A greasy patch surrounded by charge sets a binder a chemical problem: it must cover the nonpolar side chains without stranding the charged ones away from water or a partner. The site here, on a fragment of Lon protease from Pseudomonadota, is such a patch. It consists of a helix that is acidic at one end, basic at the other and largely hydrophobic along the middle, with some strands beside it.

Target sequence: MNAERSERIEIPALPLRDVVVYPHMVIPLFVGREKSIRCLEAAMDQDKKVLMVAQKDATMDEPGVNDLFSVGTVASILQMLKLPDGTVKVLVEGIQRARITTLADNGEHFSAQAEYLASTSIDEQEQEVMIRTAVNQFDGYIKLNKKIRRKS

Starting binder, a 66-residue minibinder: GPEAEKIGKKIIEMMKKAKSFKDFFKILRLIIKLYEKFPDEDDLVEYLLRNLQIYLDEFWRRNYGQ

Co-folded model of the target and the binder:
């Protein structure tokens, strides 16, 4: 009998203010917080995977371990570019949802113990929300990217 | 430029033929790749995103409206 099992992982965790990343969603981000940049660098030095998890309060500049939601999305880093102003432009692809079982701050970045959640079909209404969210986030990325280029 | 515009026209044709949310995600990925290759084509890419939303609206209404 085949029983589904949760896979367990240890992975750098990146807090997001008000952006939600879903599986199969490709989304560009601008990352400016030093701890978040270190998180992305650690992921790039390993397997280019990062757990993306929303903050409970989007306005919080320095979230602690208790300020993040307990479910996020494991994503692959497709591109990472450090800009002259110190921010990082990163393109990520959501792979699979995961539940955080332990979240720690190792002094450089957050590190999570997590369990993958079973991949299930997403209903059509949820898929519609996902694609529109991705479009809106990419539109915002373009606008910010234009703003950065014009700052020369 | 002309190369980016040619690719954009192909992407519009894909939007017209899209039959699933999977197709729309594929189209979005192509628009993102286009912008990566031609980062100065902000206006073209924004035009493509506007069209994607229009075709997505039509698809949603036709298949799931009421």
């Amino acid at each position: 009998m085949n029983a589904e099992r949760s896979e367990r992982i240890e992975i750098p965790a990146l807090p997001l203010r008000d952006v939600v990343v879903y599986p199969h969603m490709v989304i560009p981000l601008f990352v400016g917080r030093e701890k978040s940049i270190r998180c992305l660098e650690a992921a790039m030095d390993q397997d280019k995977k990062v757990l993306m998890v929303a903050q409970k309060d989007a306005t919080m500049d320095e979230p602690g371990v208790n300020d993040l939601f307990s479910v996020g999305t494991v994503a692959s880093i497709l591109q990472m570019l450090k800009l002259p102003d110190g921010t990082v432009k990163v393109l990520v692809e959501g792979i699979q949802r995961a539940r955080i079982t332990t979240l720690a701050d190792n002094g450089e970045h957050f590190s999570a113990q997590a369990e993958y959640l079973a991949s299930t079909s997403i209903d059509e209404q949820e898929q519609e929300v996902m694609i529109r969210t991705a479009v809106n986030q990419f539109d915002g990325y373009i606008k910010l990217n234009k703003k950065i280029r014009r700052k020369s | 430029g002309p190369e980016a515009e040619k690719i954009g026209k192909k992407i519009i044709e894909m939007m017209k033929k899209a039959k699933s949310f999977k197709d729309f995600f594929k189209i979005l990925r192509l628009i993102i790749k286009l912008y990566e290759k031609f980062p100065d084509e902000d206006d073209l890419v924004e035009y493509l995103l506007r069209n994607l939303q229009i075709y997505l609206d039509e698809f949603w209404r036709r298949n799931y409206g009421q």

Helices 2 and 3 of the binder lie against the site. All structures and effects on binding described here come from computational prediction, and none from the bench. Every edit is to the binder, and each trial is compared with the working design, the best so far, which is initially the starting sequence.

Problem 1. Does P39Q+D42Y weaken or strengthen the binder's grip?

Solution. Neither; the predicted grip is essentially unchanged, and the working design stands. Loop residue P39 hydrogen-bonds to target R149 through its backbone, and Q39 also bonds to that arginine. In helix 3, Y42 still rests on target K146 but lacks the aspartate's salt bridge to R149. That bridge seems dispensable, at least in this combination.

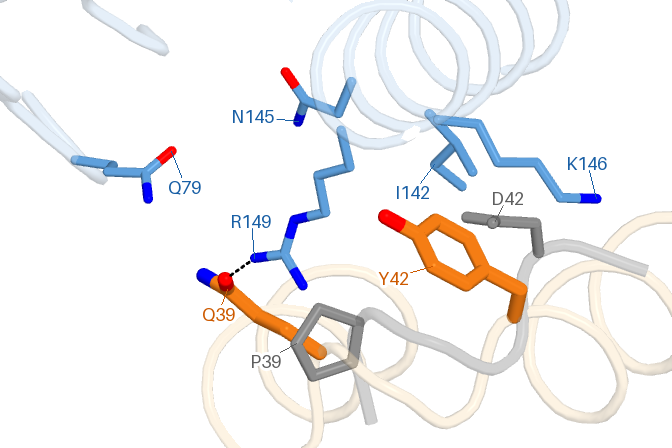
P39Q+D42Y near target K146 and R149, with old side chains in gray, new ones in orange and target residues in blue. These views use one predicted model apiece and draw its polar contacts as dashes; the text goes by what most predictions agree on, which may be fewer bonds.

Problem 2. Is the binder improved by F21R?

Solution. It appears not; predicted binding worsens. F21, in helix 2, lies against target E124, Q127, E128 and I131. Arginine might seem to suit the glutamates, but the variant cannot be placed confidently. The ring's cover of I131 and the neighboring side-chain stems probably matters more than a matching charge.

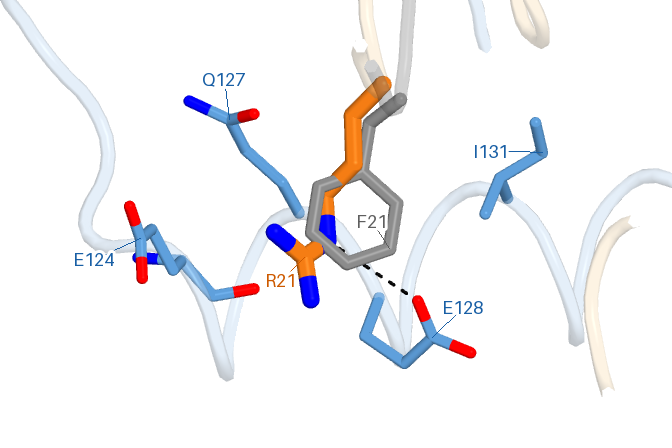
F21R with target E124, Q127, E128 and I131.

Problem 3. Suppose someone swapped in Y35K+Q53F. Would that be an upgrade?

Solution. No, the prediction is more of a wash, and neither edit is kept. Y35, in helix 2, packs against target F138, Y141 and I142 and hydrogen-bonds to N145, while Q53, in helix 3, touches target V135. The variant docks differently: K35 bonds to target Q137, and F53 nestles among target Y22, M25, A134, V135 and F138. A similar outcome can conceal a different interface.

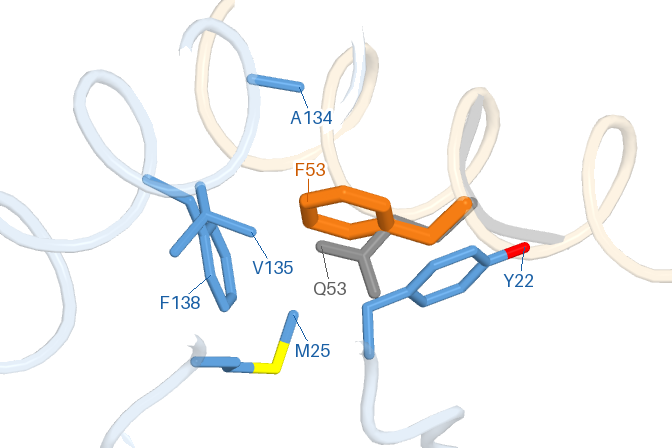
Q53F with target Y22, M25, A134, V135 and F138, the old binder overlaid on the new pose.

Problem 4. Could L28A+Y35R cost the binder some grip?

Solution. Yes, the modelled grip loosens, and no reliable pose emerges. L28, in helix 2, covers target I131, A134 and V135, a span too wide for alanine. Arginine meanwhile replaces the ring lying on target F138 and brings positive charge toward the basic end. Either change could be responsible.

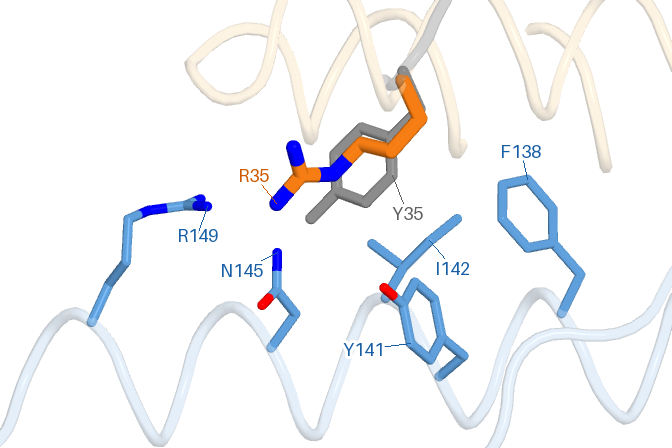
Y35R with target F138, Y141, I142, N145 and R149, the variant overlaid on the earlier pose.

Problem 5. Does L56Y weaken or strengthen the grip?

Solution. It is predicted to weaken it. L56, in helix 3, sits on target I131 and R132, whereas the tyrosine variant has no trustworthy placement. The ring's bulk or its polar hydroxyl could be the trouble, and this trial cannot separate them.

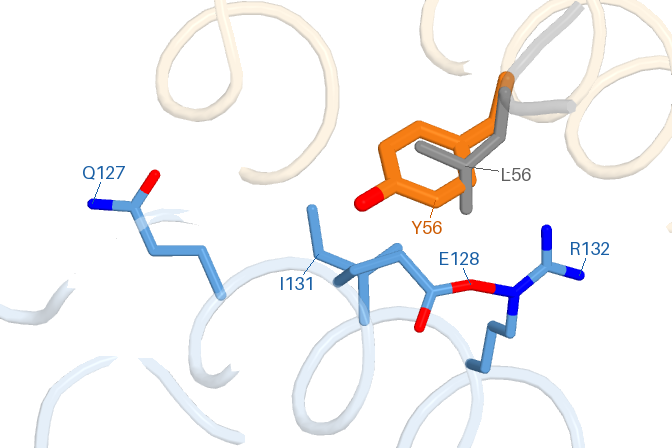
L56Y with target Q127, E128, I131 and R132.

Problem 6. Is the binder improved by L49F+W60T?

Solution. It appears not; predicted binding hardly changes, so the working design stays. Both sites are in helix 3. F49 keeps leucine's contacts with target F138 and D139 and adds V135 and I142. T60 gives up tryptophan's spread over target E124, Q125 and E128 for a hydrogen bond to R132. Gains and losses may cancel.

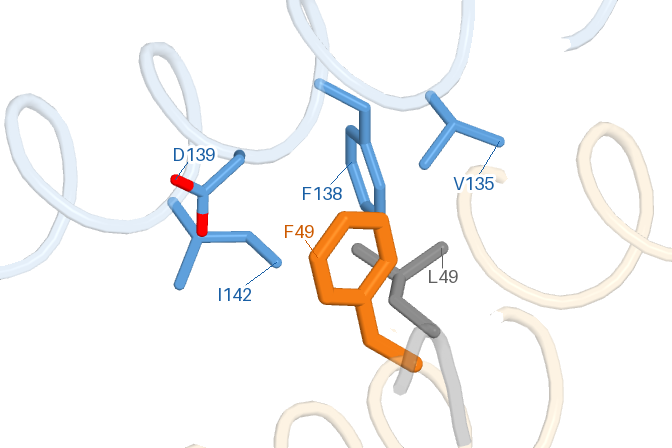
L49F with target V135, F138, D139 and I142.

Problem 7. Would swapping in R29M+D42E be an upgrade?

Solution. No, a predicted downgrade, with the pose left uncertain. R29, in helix 2, only grazes target V26, and E42 retains the charge that paired D42 with target R149. Both edits look mild, and the earlier contacts do not explain the result.

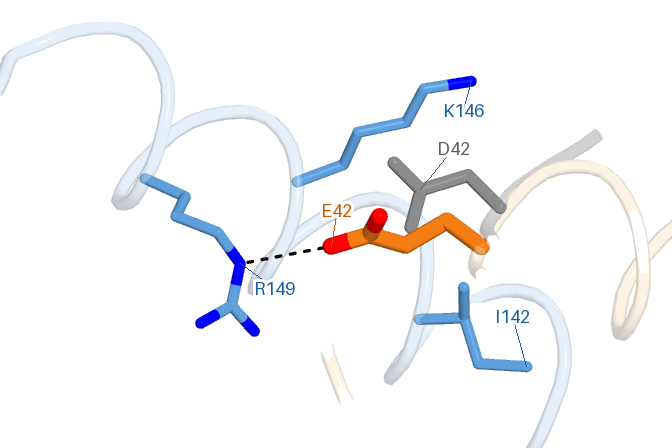
D42E with target I142, K146 and R149.

Problem 8. Could I32P+D40Y cost the binder some grip?

Solution. No, the predicted grip tightens, and this becomes the working design. I32, in helix 2, touches target V26, L91 and F138; proline keeps V26 and F138. In the loop, D40 scarcely reaches target R149, but Y40 lies against it, a common arrangement for an aromatic ring and an arginine. Binder F25 also gains target Q127. Proline usually strains a helix, yet here it may help helix 2 settle, although the credit cannot be divided between the edits.

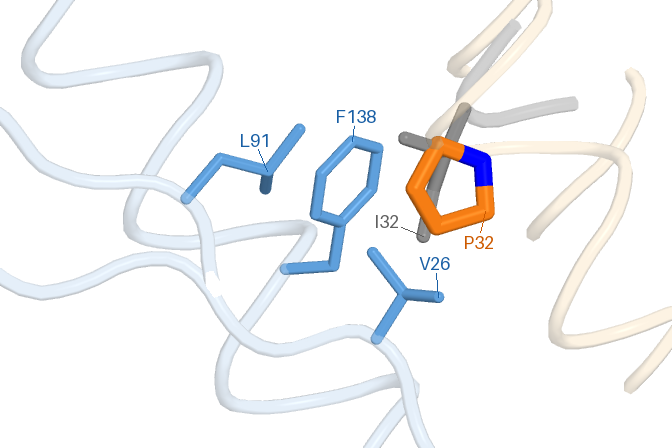
I32P with target V26, L91 and F138.

Problem 9. Does Y35V+E46Y weaken or strengthen the grip?

Solution. It weakens it greatly in the prediction, leaving no dependable pose. Y35 by now hydrogen-bonds to both target N145 and R149 while covering F138, Y141 and I142; valine has neither the reach nor the hydroxyl. E46, in helix 3, forms a salt bridge with target K146. Tyrosine removes that bridge along with a possible repulsion from target D139. The loss may come from both sites.

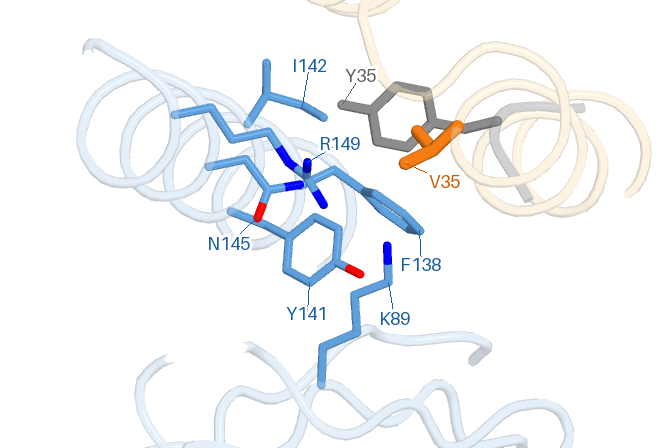
Y35V with target F138, Y141, I142, N145 and R149.

Problem 10. Is the binder improved by P32F+D57Q+Y64W?

Solution. It appears not; modelled binding worsens. F32 keeps target F138 and trades V26 for P28 and L91, while binder L28 comes away from target I131 and A134. In helix 3, Q57 loses the aspartate's salt bridge to target R132, and W64 touches target E124 just as tyrosine did. A new bridge from binder R29 to target E93 evidently fails to compensate.

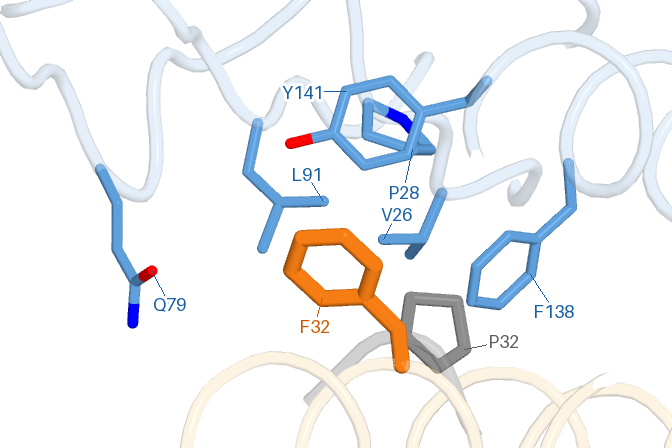
P32F with target V26, P28, L91 and F138.

Problem 11. Suppose P32T went in. Would that be an upgrade?

Solution. No, the computed result is a downgrade. Threonine touches the same target residues as proline, V26 and F138, but places a hydroxyl in nonpolar surroundings. Binder L28 again loses target I131, while binder D43 gains a salt bridge to target K146. Position 32 may influence how the rest of its helix sits.

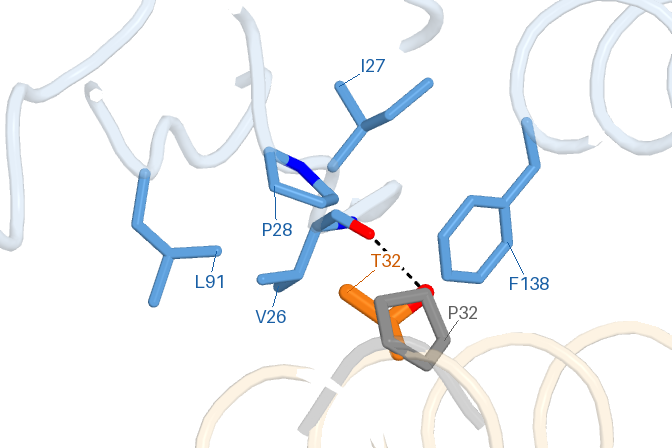
P32T with target V26, L91 and F138.

Problem 12. Could R29N+L56D cost the binder some grip?

Solution. Yes, the predicted grip loosens sharply, and the pose becomes unreliable. In the working design R29 lies along target H24 and V26, which the shorter asparagine may not reach. D56 could in principle pair with target R132, but it puts a charge against hydrophobic I131 and close to acidic E128. Both are plausible costs.

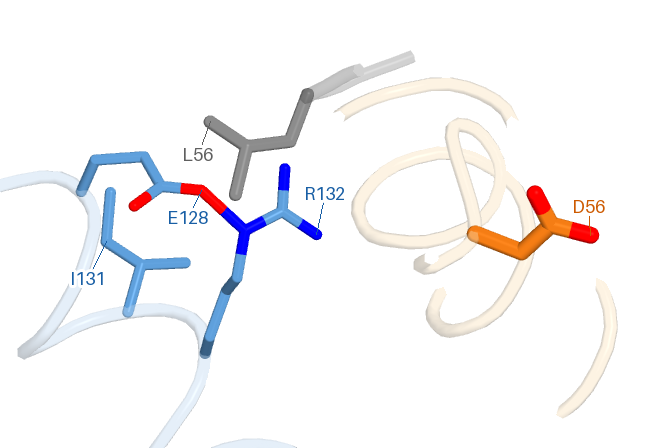
L56D with target E128, I131 and R132, the variant overlaid on the earlier pose.

Problem 13. Does F25L weaken or strengthen the grip?

Solution. It weakens the predicted grip severely. F25, in helix 2, spans target Q127, M130 and I131, and with leucine no convincing complex is found. Since leucine is also hydrophobic, the ring's size and flat shape are probably what this spot needs.

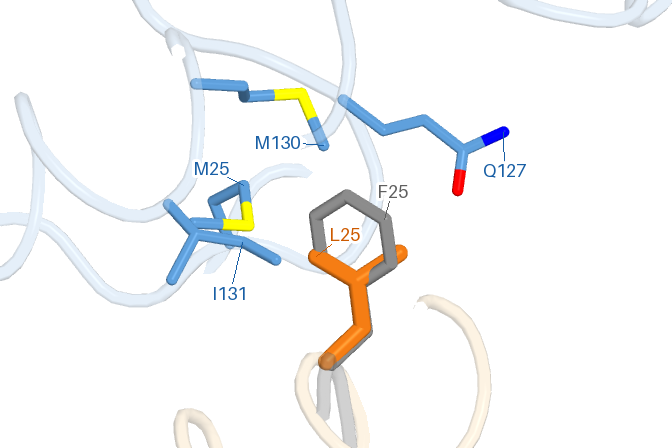
F25L with target M25, Q127, M130 and I131.

Problem 14. Is the binder improved by F25M+R29K+W60Y?

Solution. It appears not; predicted binding is much worse, with no settled pose. Methionine removes the ring from target M130 and I131, lysine shortens the side chain on target H24 and V26, and tyrosine offers less cover for target E124, Q125 and E128. The previous trial makes position 25 the leading suspect without clearing the other two.

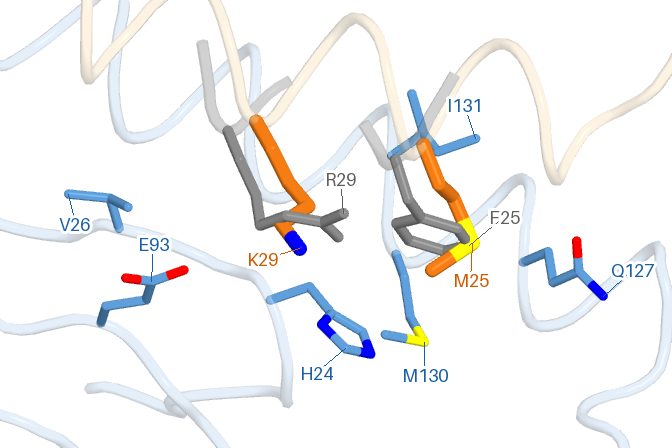
F25M+R29K with target H24, V26, Q127, M130 and I131.

Problem 15. Would swapping in L56F be an upgrade?

Solution. Yes, a predicted upgrade, and it joins the working design. Phenylalanine keeps leucine's contacts with target I131 and R132 and extends to E128, which binder F21 relinquishes. A ring therefore fits here, suggesting that the hydroxyl was tyrosine's drawback in trial 5, though that trial used an earlier design.

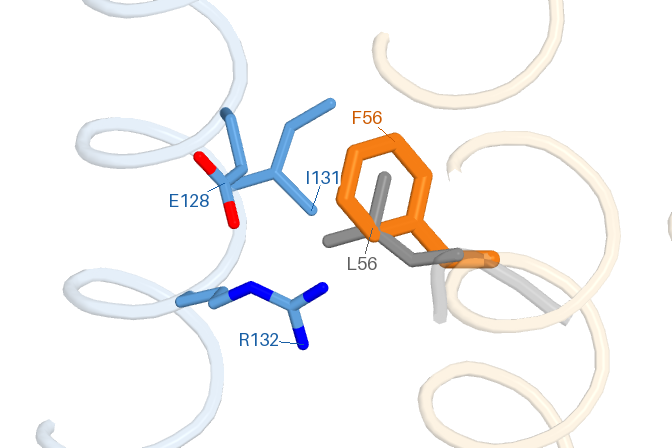
L56F with target E128, I131 and R132.

Problem 16. Could P2F+E36D+V45I cost the binder some grip?

Solution. No, the modelled grip tightens, and all three edits carry forward. Position 2, in helix 1, makes no lasting contact before or after. In helix 2, D36 retains glutamate's contact with target L91 and adds Q79, while binder K33 comes to rest on target V26. In helix 3, I45 meets target F138 and I142 as valine did, perhaps filling the space better with its extra carbon. Binder Y35 loses its bond to target R149. No single edit can claim the gain.

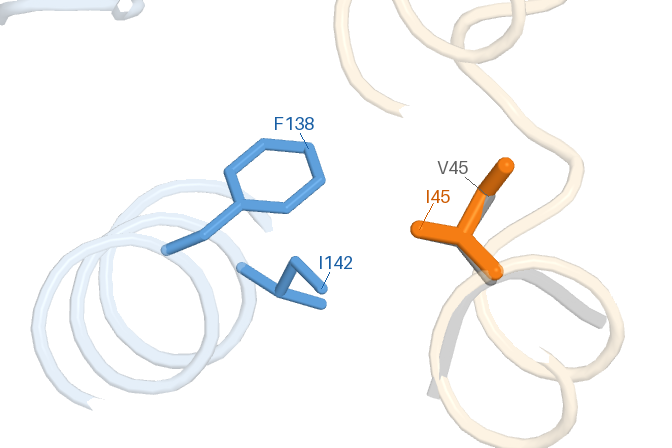
V45I with target F138 and I142.

Problem 17. Does P32I weaken or strengthen the grip?

Solution. It is predicted to weaken it. The restored isoleucine touches target P28 as well as V26 and F138. However, binder F25 loses target Q127, and binder L28 slides from target M25 and I131 to V135. This single reversal supports a contribution from proline itself, probably through the seating of helix 2.

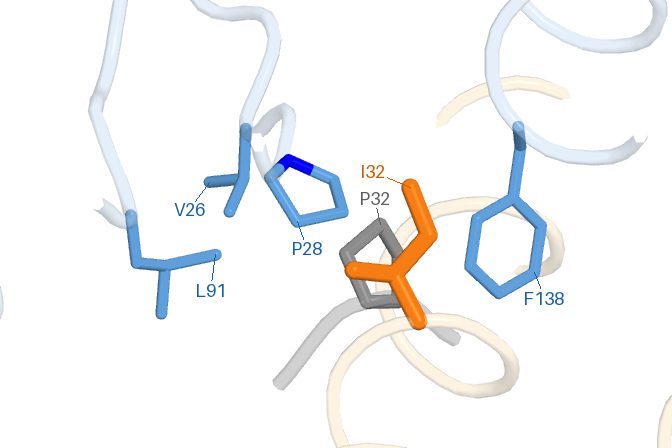
P32I with target V26, P28, L91 and F138.

Problem 18. Is the binder improved by D36M?

Solution. It appears not; predicted binding worsens. Methionine touches the same target residues as aspartate, Q79 and L91, while binder R29 loses its packing against target H24. The contacts explain little, though a short polar side chain may suit this edge better than a long greasy one.

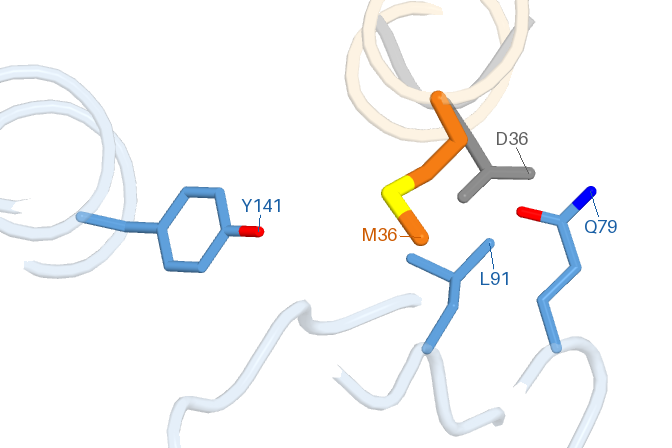
D36M with target Q79, L91 and Y141.

The best design overall is the working design from trial 16, carrying P2F+I32P+E36D+D40Y+V45I+L56F. It is predicted to bind far better than the start, with a confidently modelled interface.

Final sequence: GFEAEKIGKKIIEMMKKAKSFKDFFKILRLIPKLYDKFPYEDDLIEYLLRNLQIYFDEFWRRNYGQ

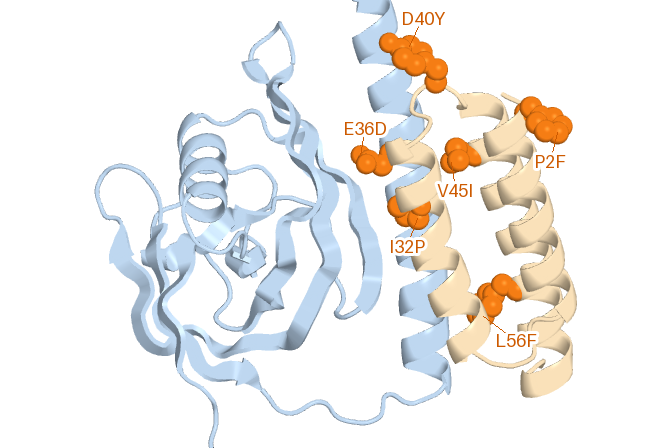
The final complex, with the target in pale blue, the binder in pale orange and side chains that differ from the start as orange spheres.

For this target, the predictions favor nonpolar cover along the middle of its helix. Around target I131, that means phenylalanine at binder positions 21, 25 and 56, each supported by a single-edit trial, with L28 alongside. Around target F138 and I142, the favored binder has compact P32, aromatic Y35 and hydrophobic I45 and L49, although only proline was tested alone.

At the margins, the modelled binder pairs D42 with target R149, E46 with target K146, R50 with target D139 and D57 with target R132. Binder Y40 and W60 lay rings on long charged side chains, while binder R29 and D36 meet the target's strands. Most of these roles rest on contacts and combined edits, so they are less certain.

The predictions argue against arginine at binder position 21, losing the ring at 25, isoleucine or threonine at 32, methionine at 36 and tyrosine at 56. More tentatively, they discourage replacing R29, shrinking L28 or Y35, and putting charge at 56. A well-fitted nonpolar core appears to count for more than an added salt bridge at its edge.